# A helical minibinder against a winged helix protein

The starting design is a 93-residue minibinder that rests its first and third helices against a largely helical surface of its target, a winged helix DNA-binding protein from Hominibacterium faecale.

Target sequence: MGESNFYCSDLYKRIANQQKVLLNKEMDKHGVTYVQSLVVLYVLEQEKQFGPEHEVTQKDVEHYLNLRSSTVTHILARAEENGLITREKSLKDSRAKHLSVTPKGQNLIPVFFSVLDSIENKMTAGMNEEERQLLKRLLSQVADNLTDEKG

Starting binder: SSLVQRQIDELFSRLFFHLLRILSKINNGNDVDDEEALQAYSQGRKLIKILKKLVKSSDISDKTRKKYREDISDLQSLLNNPKFQEFIKKASS

Backbone model:
Amino acid sequence: MGESNFYCSDLYKRIANQQKVLLNKEMDKHGVTYVQSLVVLYVLEQEKQFGPEHEVTQKDVEHYLNLRSSTVTHILARAEENGLITREKSLKDSRAKHLSVTPKGQNLIPVFFSVLDSIENKMTAGMNEEERQLLKRLLSQVADNLTDEKG
Amino acid sequence: SSLVQRQIDELFSRLFFHLLRILSKINNGNDVDDEEALQAYSQGRKLIKILKKLVKSSDISDKTRKKYREDISDLQSLLNNPKFQEFIKKASS
């Protein structure tokens, strides 16, 4: 292990990788992947904010996930096969399809939140409340330092 | 749509998912901060009152009126959930 020669960035890289592995393992029990769950949440958020006539497209998902079109096409096809979303021809652009969340997809979101909560609890196991709050504060400062929103 | 309508839509979306997350924790027996839940519940009730007034207004389109009715129904479904109600009663006693 590289503990004797590490930076904090080595640690949060390991954390991010392990968190992703755990998320996919838990979501696999529900027949879906972590990224499919993210897509469902994103589309549902857009539907709730803007209403049923707002069209969410594959391009929107590509920008949201920052992934190539071919990768997003595969993710959307799998989510549709799992009954989480539907793809319908756009009323605004006949070459595009808009995405809608099914009732099954809507019901997945509380499950996804439960998995996120479970993994968060696992990550902070053995920490008291003061330590948990300190961890959040320090990680927030790290994130803010990298964003440079002071402009 | 107006700037006010866009602000209401954004507030609804954030509050809806915040309430949904709180309810998920309650249903799974996870820890929920009493003050957070009470505040979110109060905000939900306030938004429902605002939306009910807006639904009766002649100044909005039929499309917007339909969306606000759906928003009201969504919020009511979460706030009236029996486990959420039980939690709120205990937290406010």

On binder helix 1, Phe17 lies against target Leu41, Leu44, Glu45 and Lys48, while the binder's Leu20 and Arg21 meet target Phe113. Binder Phe12 and Phe16 also touch target Lys48, which forms a salt bridge with Asp74 on binder helix 3.

All structures and effects on binding here are computer predictions, not measurements. Each candidate carries mutations in the binder and is compared with the reference, the best design so far.

## 1. p.Asn28Gly

With p.Asn28Gly, the modelled interface is essentially unchanged. Glycine gives up the hydrogen bond from this helix 1 position to target Ser114, suggesting that the bond contributes little. The starting design remains the reference.

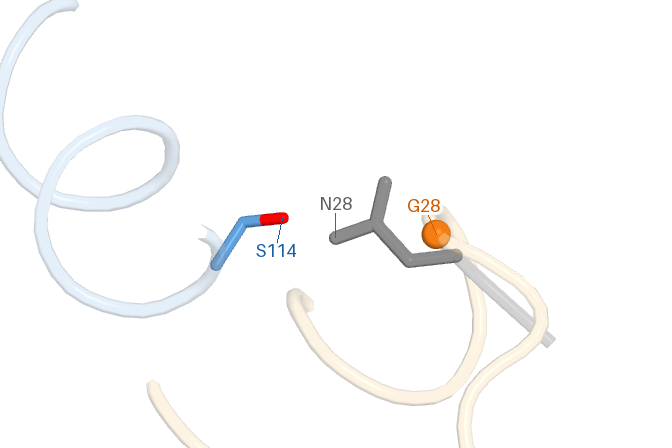
Binder p.Asn28Gly beside target Ser114, with the old side chain in gray, the new residue in orange and the target in blue. Dashes in these pictures mark polar contacts in a single prediction; only those that persist from model to model count as bonds in the text.

## 2. p.Glu10Lys and p.Lys63Ala

Combining p.Glu10Lys with p.Lys63Ala improves the modelled interface. Binder position 10 only grazes target Gln49 before and after, while alanine on helix 3 loses a salt bridge to target Glu53. These contacts do not explain the gain. Both mutations enter the reference.

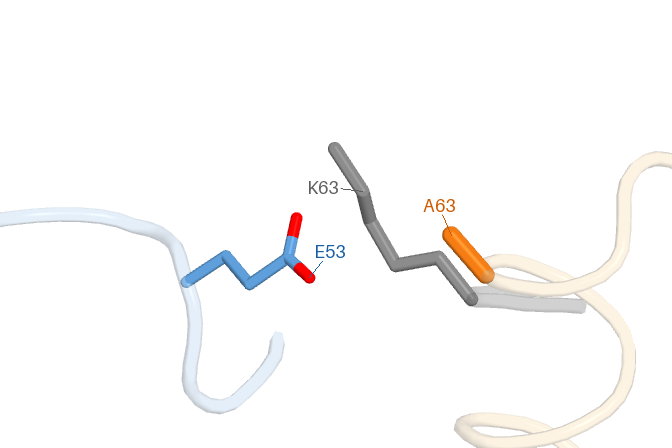
Binder p.Lys63Ala with target Glu53.

## 3. p.Phe16Gln

After p.Phe16Gln, the modelled interface deteriorates sharply. The original helix 1 ring lies against target Lys48, whereas this candidate cannot be placed reliably on the target. A polar amide may be a poor substitute for an aromatic face beside the lysine's hydrocarbon stem. The reference keeps phenylalanine.

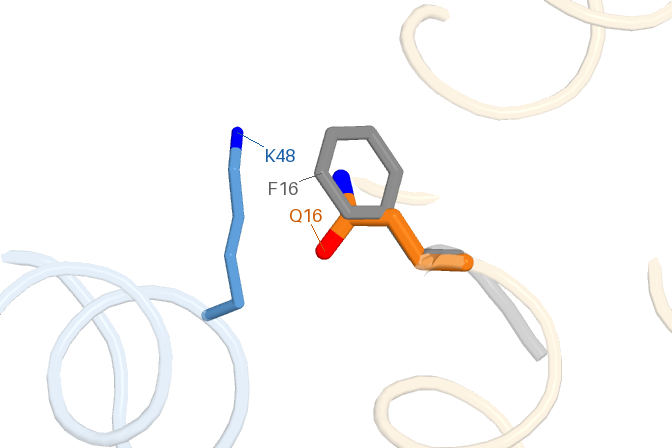
Binder p.Phe16Gln, superimposed on the earlier design's pose, with target Lys48.

## 4. p.Ser24Gly and p.Lys25Arg

The modelled interface improves with p.Ser24Gly and p.Lys25Arg. On helix 1, glycine surrenders serine's hydrogen bond to the backbone of target Pro110. Next to it, arginine forms a salt bridge with target Asp117, which lysine scarcely reached. Arginine's broad guanidinium group suits a carboxylate and may outweigh the loss, although neither mutation is tested alone. Both are carried forward.

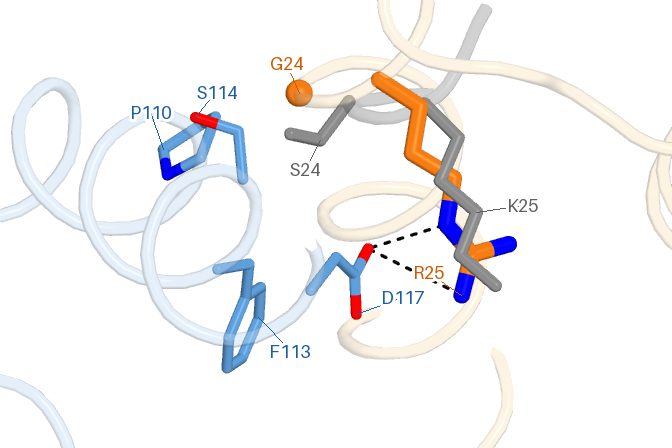
Binder p.Ser24Gly and p.Lys25Arg with target Pro110, Phe113, Ser114 and Asp117.

## 5. p.Phe17Val and p.Lys67Ala

Together, p.Phe17Val and p.Lys67Ala make the modelled interface deteriorate severely. In the reference, binder Phe17 spans target Leu41, Leu44, Glu45, Lys48 and Phe113; the shorter valine misses Leu44 and Lys48 in that patch. On helix 3, alanine loses a hydrogen bond to the backbone of target Lys48 and contact with target Phe50 and Gly51. Either loss could matter, and neither mutation is kept.

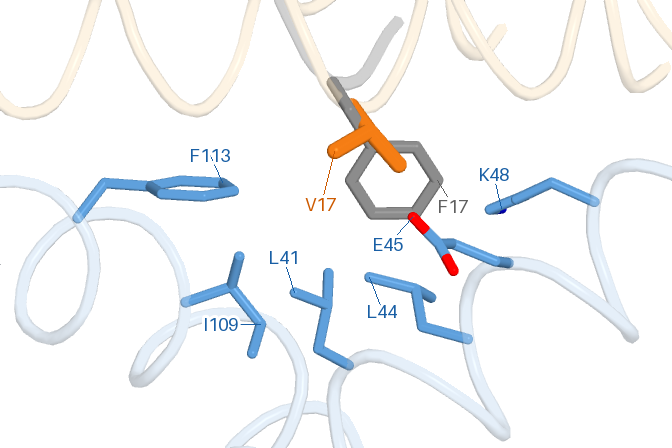
Binder p.Phe17Val among target Leu41, Leu44, Glu45, Lys48, Ile109 and Phe113.

## 6. p.Phe17His and p.Leu20Tyr

This candidate carries p.Phe17His and p.Leu20Tyr, and its modelled interface deteriorates greatly. Both original residues touch target Phe113, but no dependable arrangement emerges for their replacements. Each adds polar atoms to a largely hydrophobic patch, and tyrosine also adds bulk, so either might disrupt the fit. The reference stands.

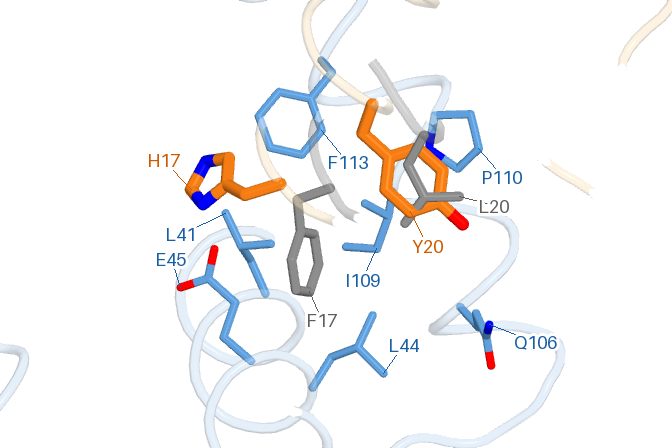
Binder p.Phe17His and p.Leu20Tyr with target Leu41, Leu44, Glu45, Gln106, Ile109, Pro110 and Phe113.

## 7. p.Asp9Glu, p.Lys10His and p.Phe17Met

The modelled interface deteriorates with p.Asp9Glu, p.Lys10His and p.Phe17Met. The longer glutamate settles against target Gln49, which binder position 10 still only brushes. Methionine retains part of the ring's footprint but loses target Leu41 and Phe113. Hydrophobicity alone may not replace a broad, rigid ring, though the accompanying mutations blur that inference. None is retained.

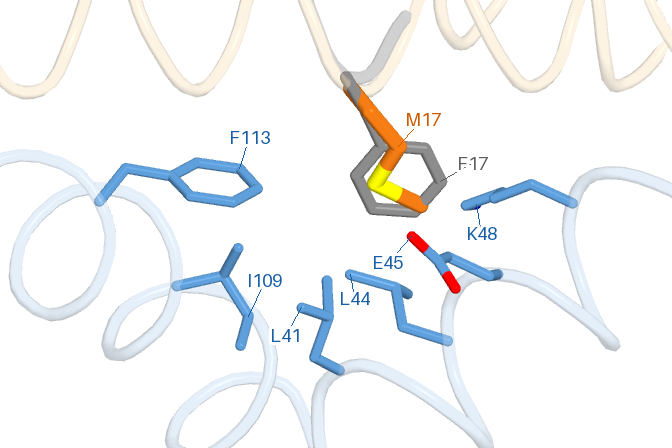
Binder p.Phe17Met among target Leu41, Leu44, Glu45, Lys48, Ile109 and Phe113.

## 8. p.Leu20Ala

On its own, p.Leu20Ala causes a large deterioration of the modelled interface. Alanine still touches target Phe113, so a lost partner at this position is not the explanation. Leucine probably fills space against the hydrophobic surface that a methyl group leaves empty. It stays in the reference.

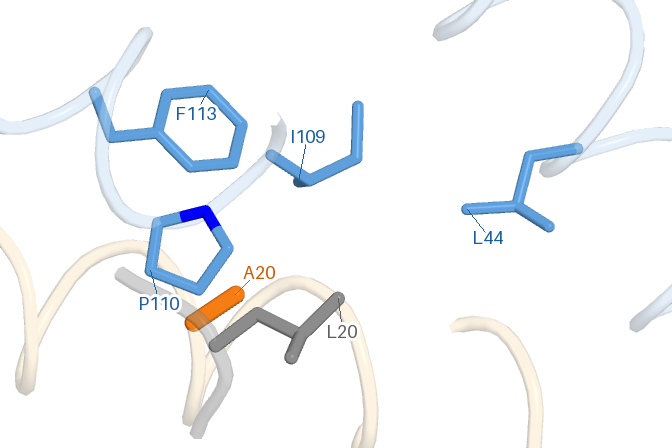
Binder p.Leu20Ala with target Leu44, Ile109, Pro110 and Phe113.

## 9. p.Phe12Tyr and p.Arg21Trp

When p.Phe12Tyr accompanies p.Arg21Trp, the modelled interface deteriorates steeply. Tyrosine preserves the contact with target Lys48, and tryptophan the one with target Phe113, so the contacts leave the decline unexplained. Both helix 1 mutations are discarded.

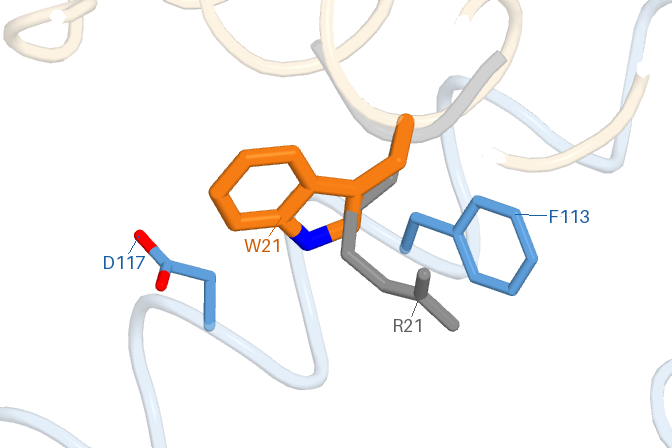
Binder p.Arg21Trp with target Phe113 and Asp117.

## 10. p.Arg21Trp and p.Asp74Gln

Pairing p.Arg21Trp with p.Asp74Gln also makes the modelled interface deteriorate sharply. Tryptophan again meets target Phe113, while neutral glutamine trades the salt bridge to target Lys48 for a hydrogen bond and packing. As the mutation shared with the previous candidate, the bulky, uncharged tryptophan is a likely contributor, though it is not isolated. The reference is unchanged.

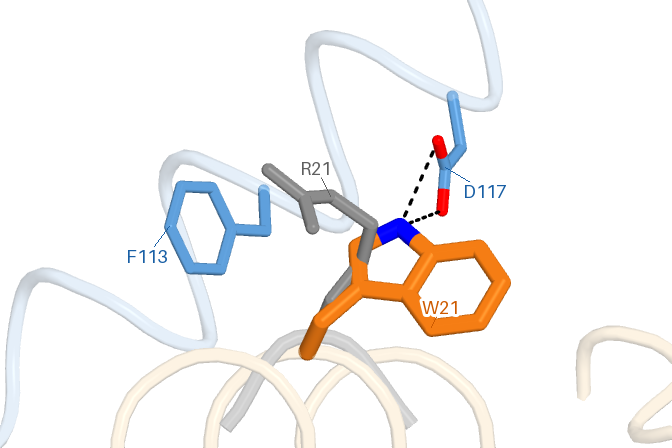
Binder p.Arg21Trp in this candidate, beside target Phe113 and Asp117.

## 11. p.Lys10Phe and p.Arg21His

With p.Lys10Phe and p.Arg21His, the modelled interface deteriorates. Binder position 10 remains in marginal contact with target Gln49. Histidine keeps target Phe113 and adds a hydrogen bond to target Asp117, showing that an extra bond need not mean a better design. Arginine's charge and flexibility may suit this acidic neighbourhood better than either ring tried. Neither mutation is adopted.

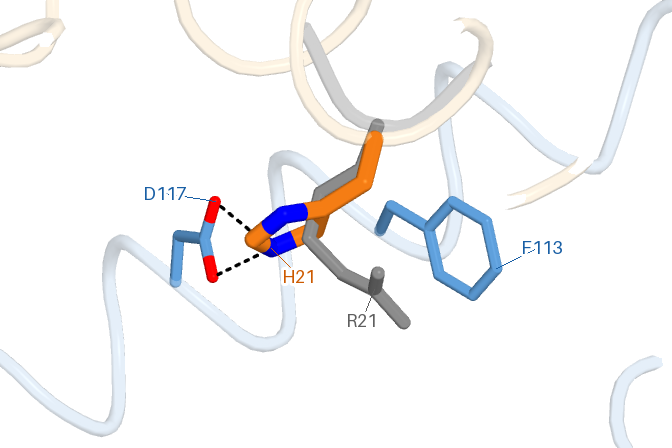
Binder p.Arg21His with target Phe113 and Asp117.

## 12. p.Asn30Ser and p.Lys67Phe

Introducing p.Asn30Ser and p.Lys67Phe leads the modelled interface to deteriorate. Serine, in a binder loop, gains hydrogen bonds to target Asp117 and Asn121. Phenylalanine rests against target Lys48, Gly51 and Pro52, but cannot donate lysine's hydrogen bond to the target backbone. Losing the charged amine may outweigh the gains, although the two effects cannot be separated. The reference holds.

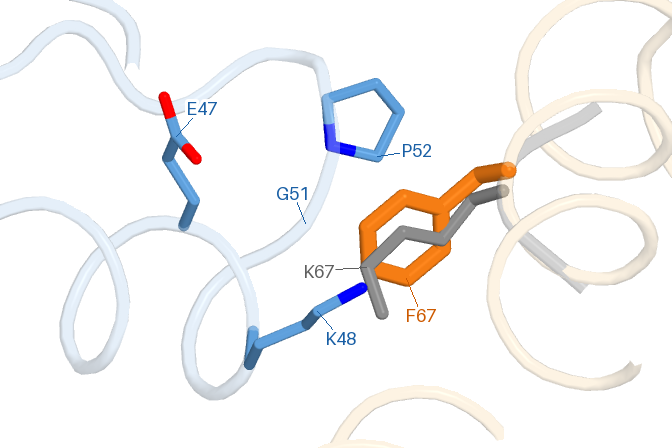
Binder p.Lys67Phe with target Glu47, Lys48, Gly51 and Pro52, the old binder superimposed on the new pose.

## 13. p.Leu20Lys

The modelled interface deteriorates under p.Leu20Lys. Lysine loses leucine's contact with target Phe113 and finds no lasting partner, and the binder shifts position. Burying a charge here is probably costly. Taken with the alanine result, this suggests a need for both bulk and nonpolar character, and leucine is retained.

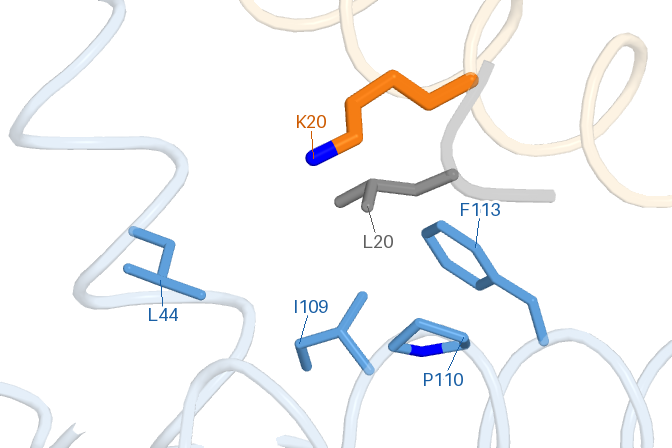
Binder p.Leu20Lys with target Leu44, Ile109, Pro110 and Phe113.

## 14. p.Leu23Ile, p.Asn27Leu and p.Leu78Tyr

The combination of p.Leu23Ile, p.Asn27Leu and p.Leu78Tyr improves the modelled interface. None of the original residues engages the target consistently. Tyrosine now reaches from helix 3 to lie against target Gln106, hydrogen bonding to its backbone and to target Asn107. Binder Ile23 grazes target Pro110, binder Leu27 makes no lasting contact, and binder Lys67 loses its hydrogen bond to the target backbone.

A ring tipped with a hydroxyl suits this polar patch and plausibly explains the gain, but it is not tested separately. All three mutations join the reference.

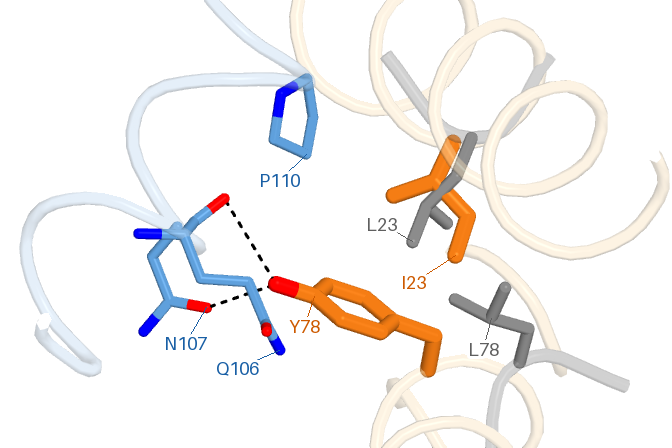
Binder p.Leu78Tyr and p.Leu23Ile with target Gln106, Asn107 and Pro110.

## 15. p.Leu51Ile

With p.Leu51Ile, the modelled interface improves. Neither side chain at this helix 2 position makes sustained contact with the target, and binder Asn30 loses a hydrogen bond to target Ser118. The contacts offer no explanation, though altered packing within the binder is possible. The mutation is kept.

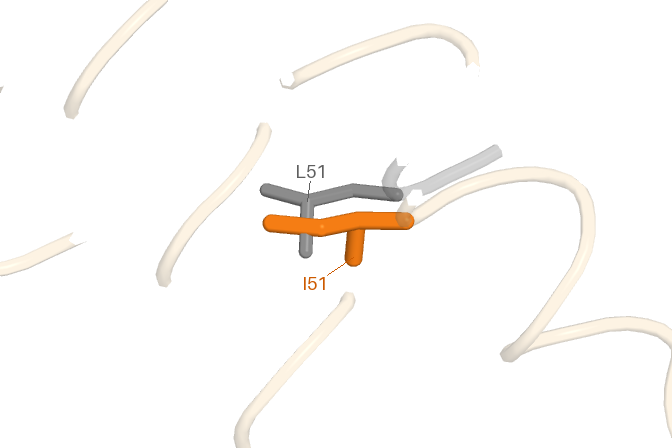
Binder p.Leu51Ile, with no target residue near enough to show.

## The resulting design

Candidate 15 is the best overall, with a modelled interface greatly improved over the start. It carries p.Glu10Lys, p.Leu23Ile, p.Ser24Gly, p.Lys25Arg, p.Asn27Leu, p.Leu51Ile, p.Lys63Ala and p.Leu78Tyr.

Final binder: SSLVQRQIDKLFSRLFFHLLRIIGRILNGNDVDDEEALQAYSQGRKLIKIIKKLVKSSDISDATRKKYREDISDLQSYLNNPKFQEFIKKASS

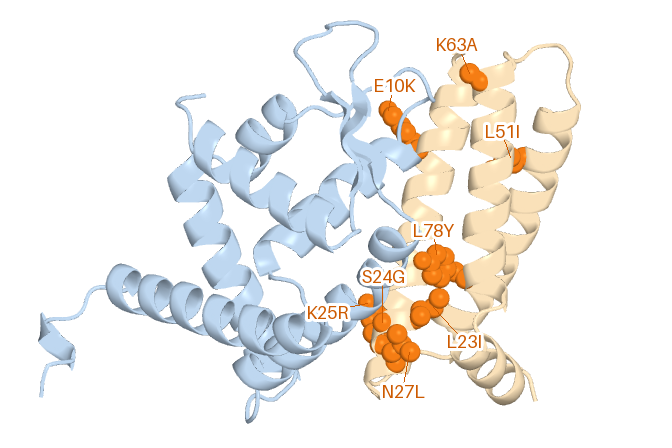
The final complex, with the target pale blue, the binder pale orange and side chains that differ from the start as orange spheres.

## What this target wants

The predictions favor a hydrophobic centre on binder helix 1: aromatic Phe16 against target Lys48 and Gln106, broad Phe17 across target Leu41, Leu44 and Phe113, and aliphatic Leu20 against target Ile109, Pro110 and Phe113. Single mutations support the choices at positions 16 and 20, while the evidence for 17 comes from combinations.

Around that centre, they favor charged and polar partners, though none of the following is tested alone. Binder Arg21 lies on target Phe113, binder Arg25 pairs with target Asp117, and binder Asp71 and Asp74 pair with target Lys48. Binder Lys67 meets the target loop at Gly51 and Pro52, and binder Tyr78 reaches target Gln106 and Asn107.

The predictions argue against shrinking the central side chains, making them polar or charged, or placing rings at binder positions 21 and 67, even when the candidate gains hydrogen bonds.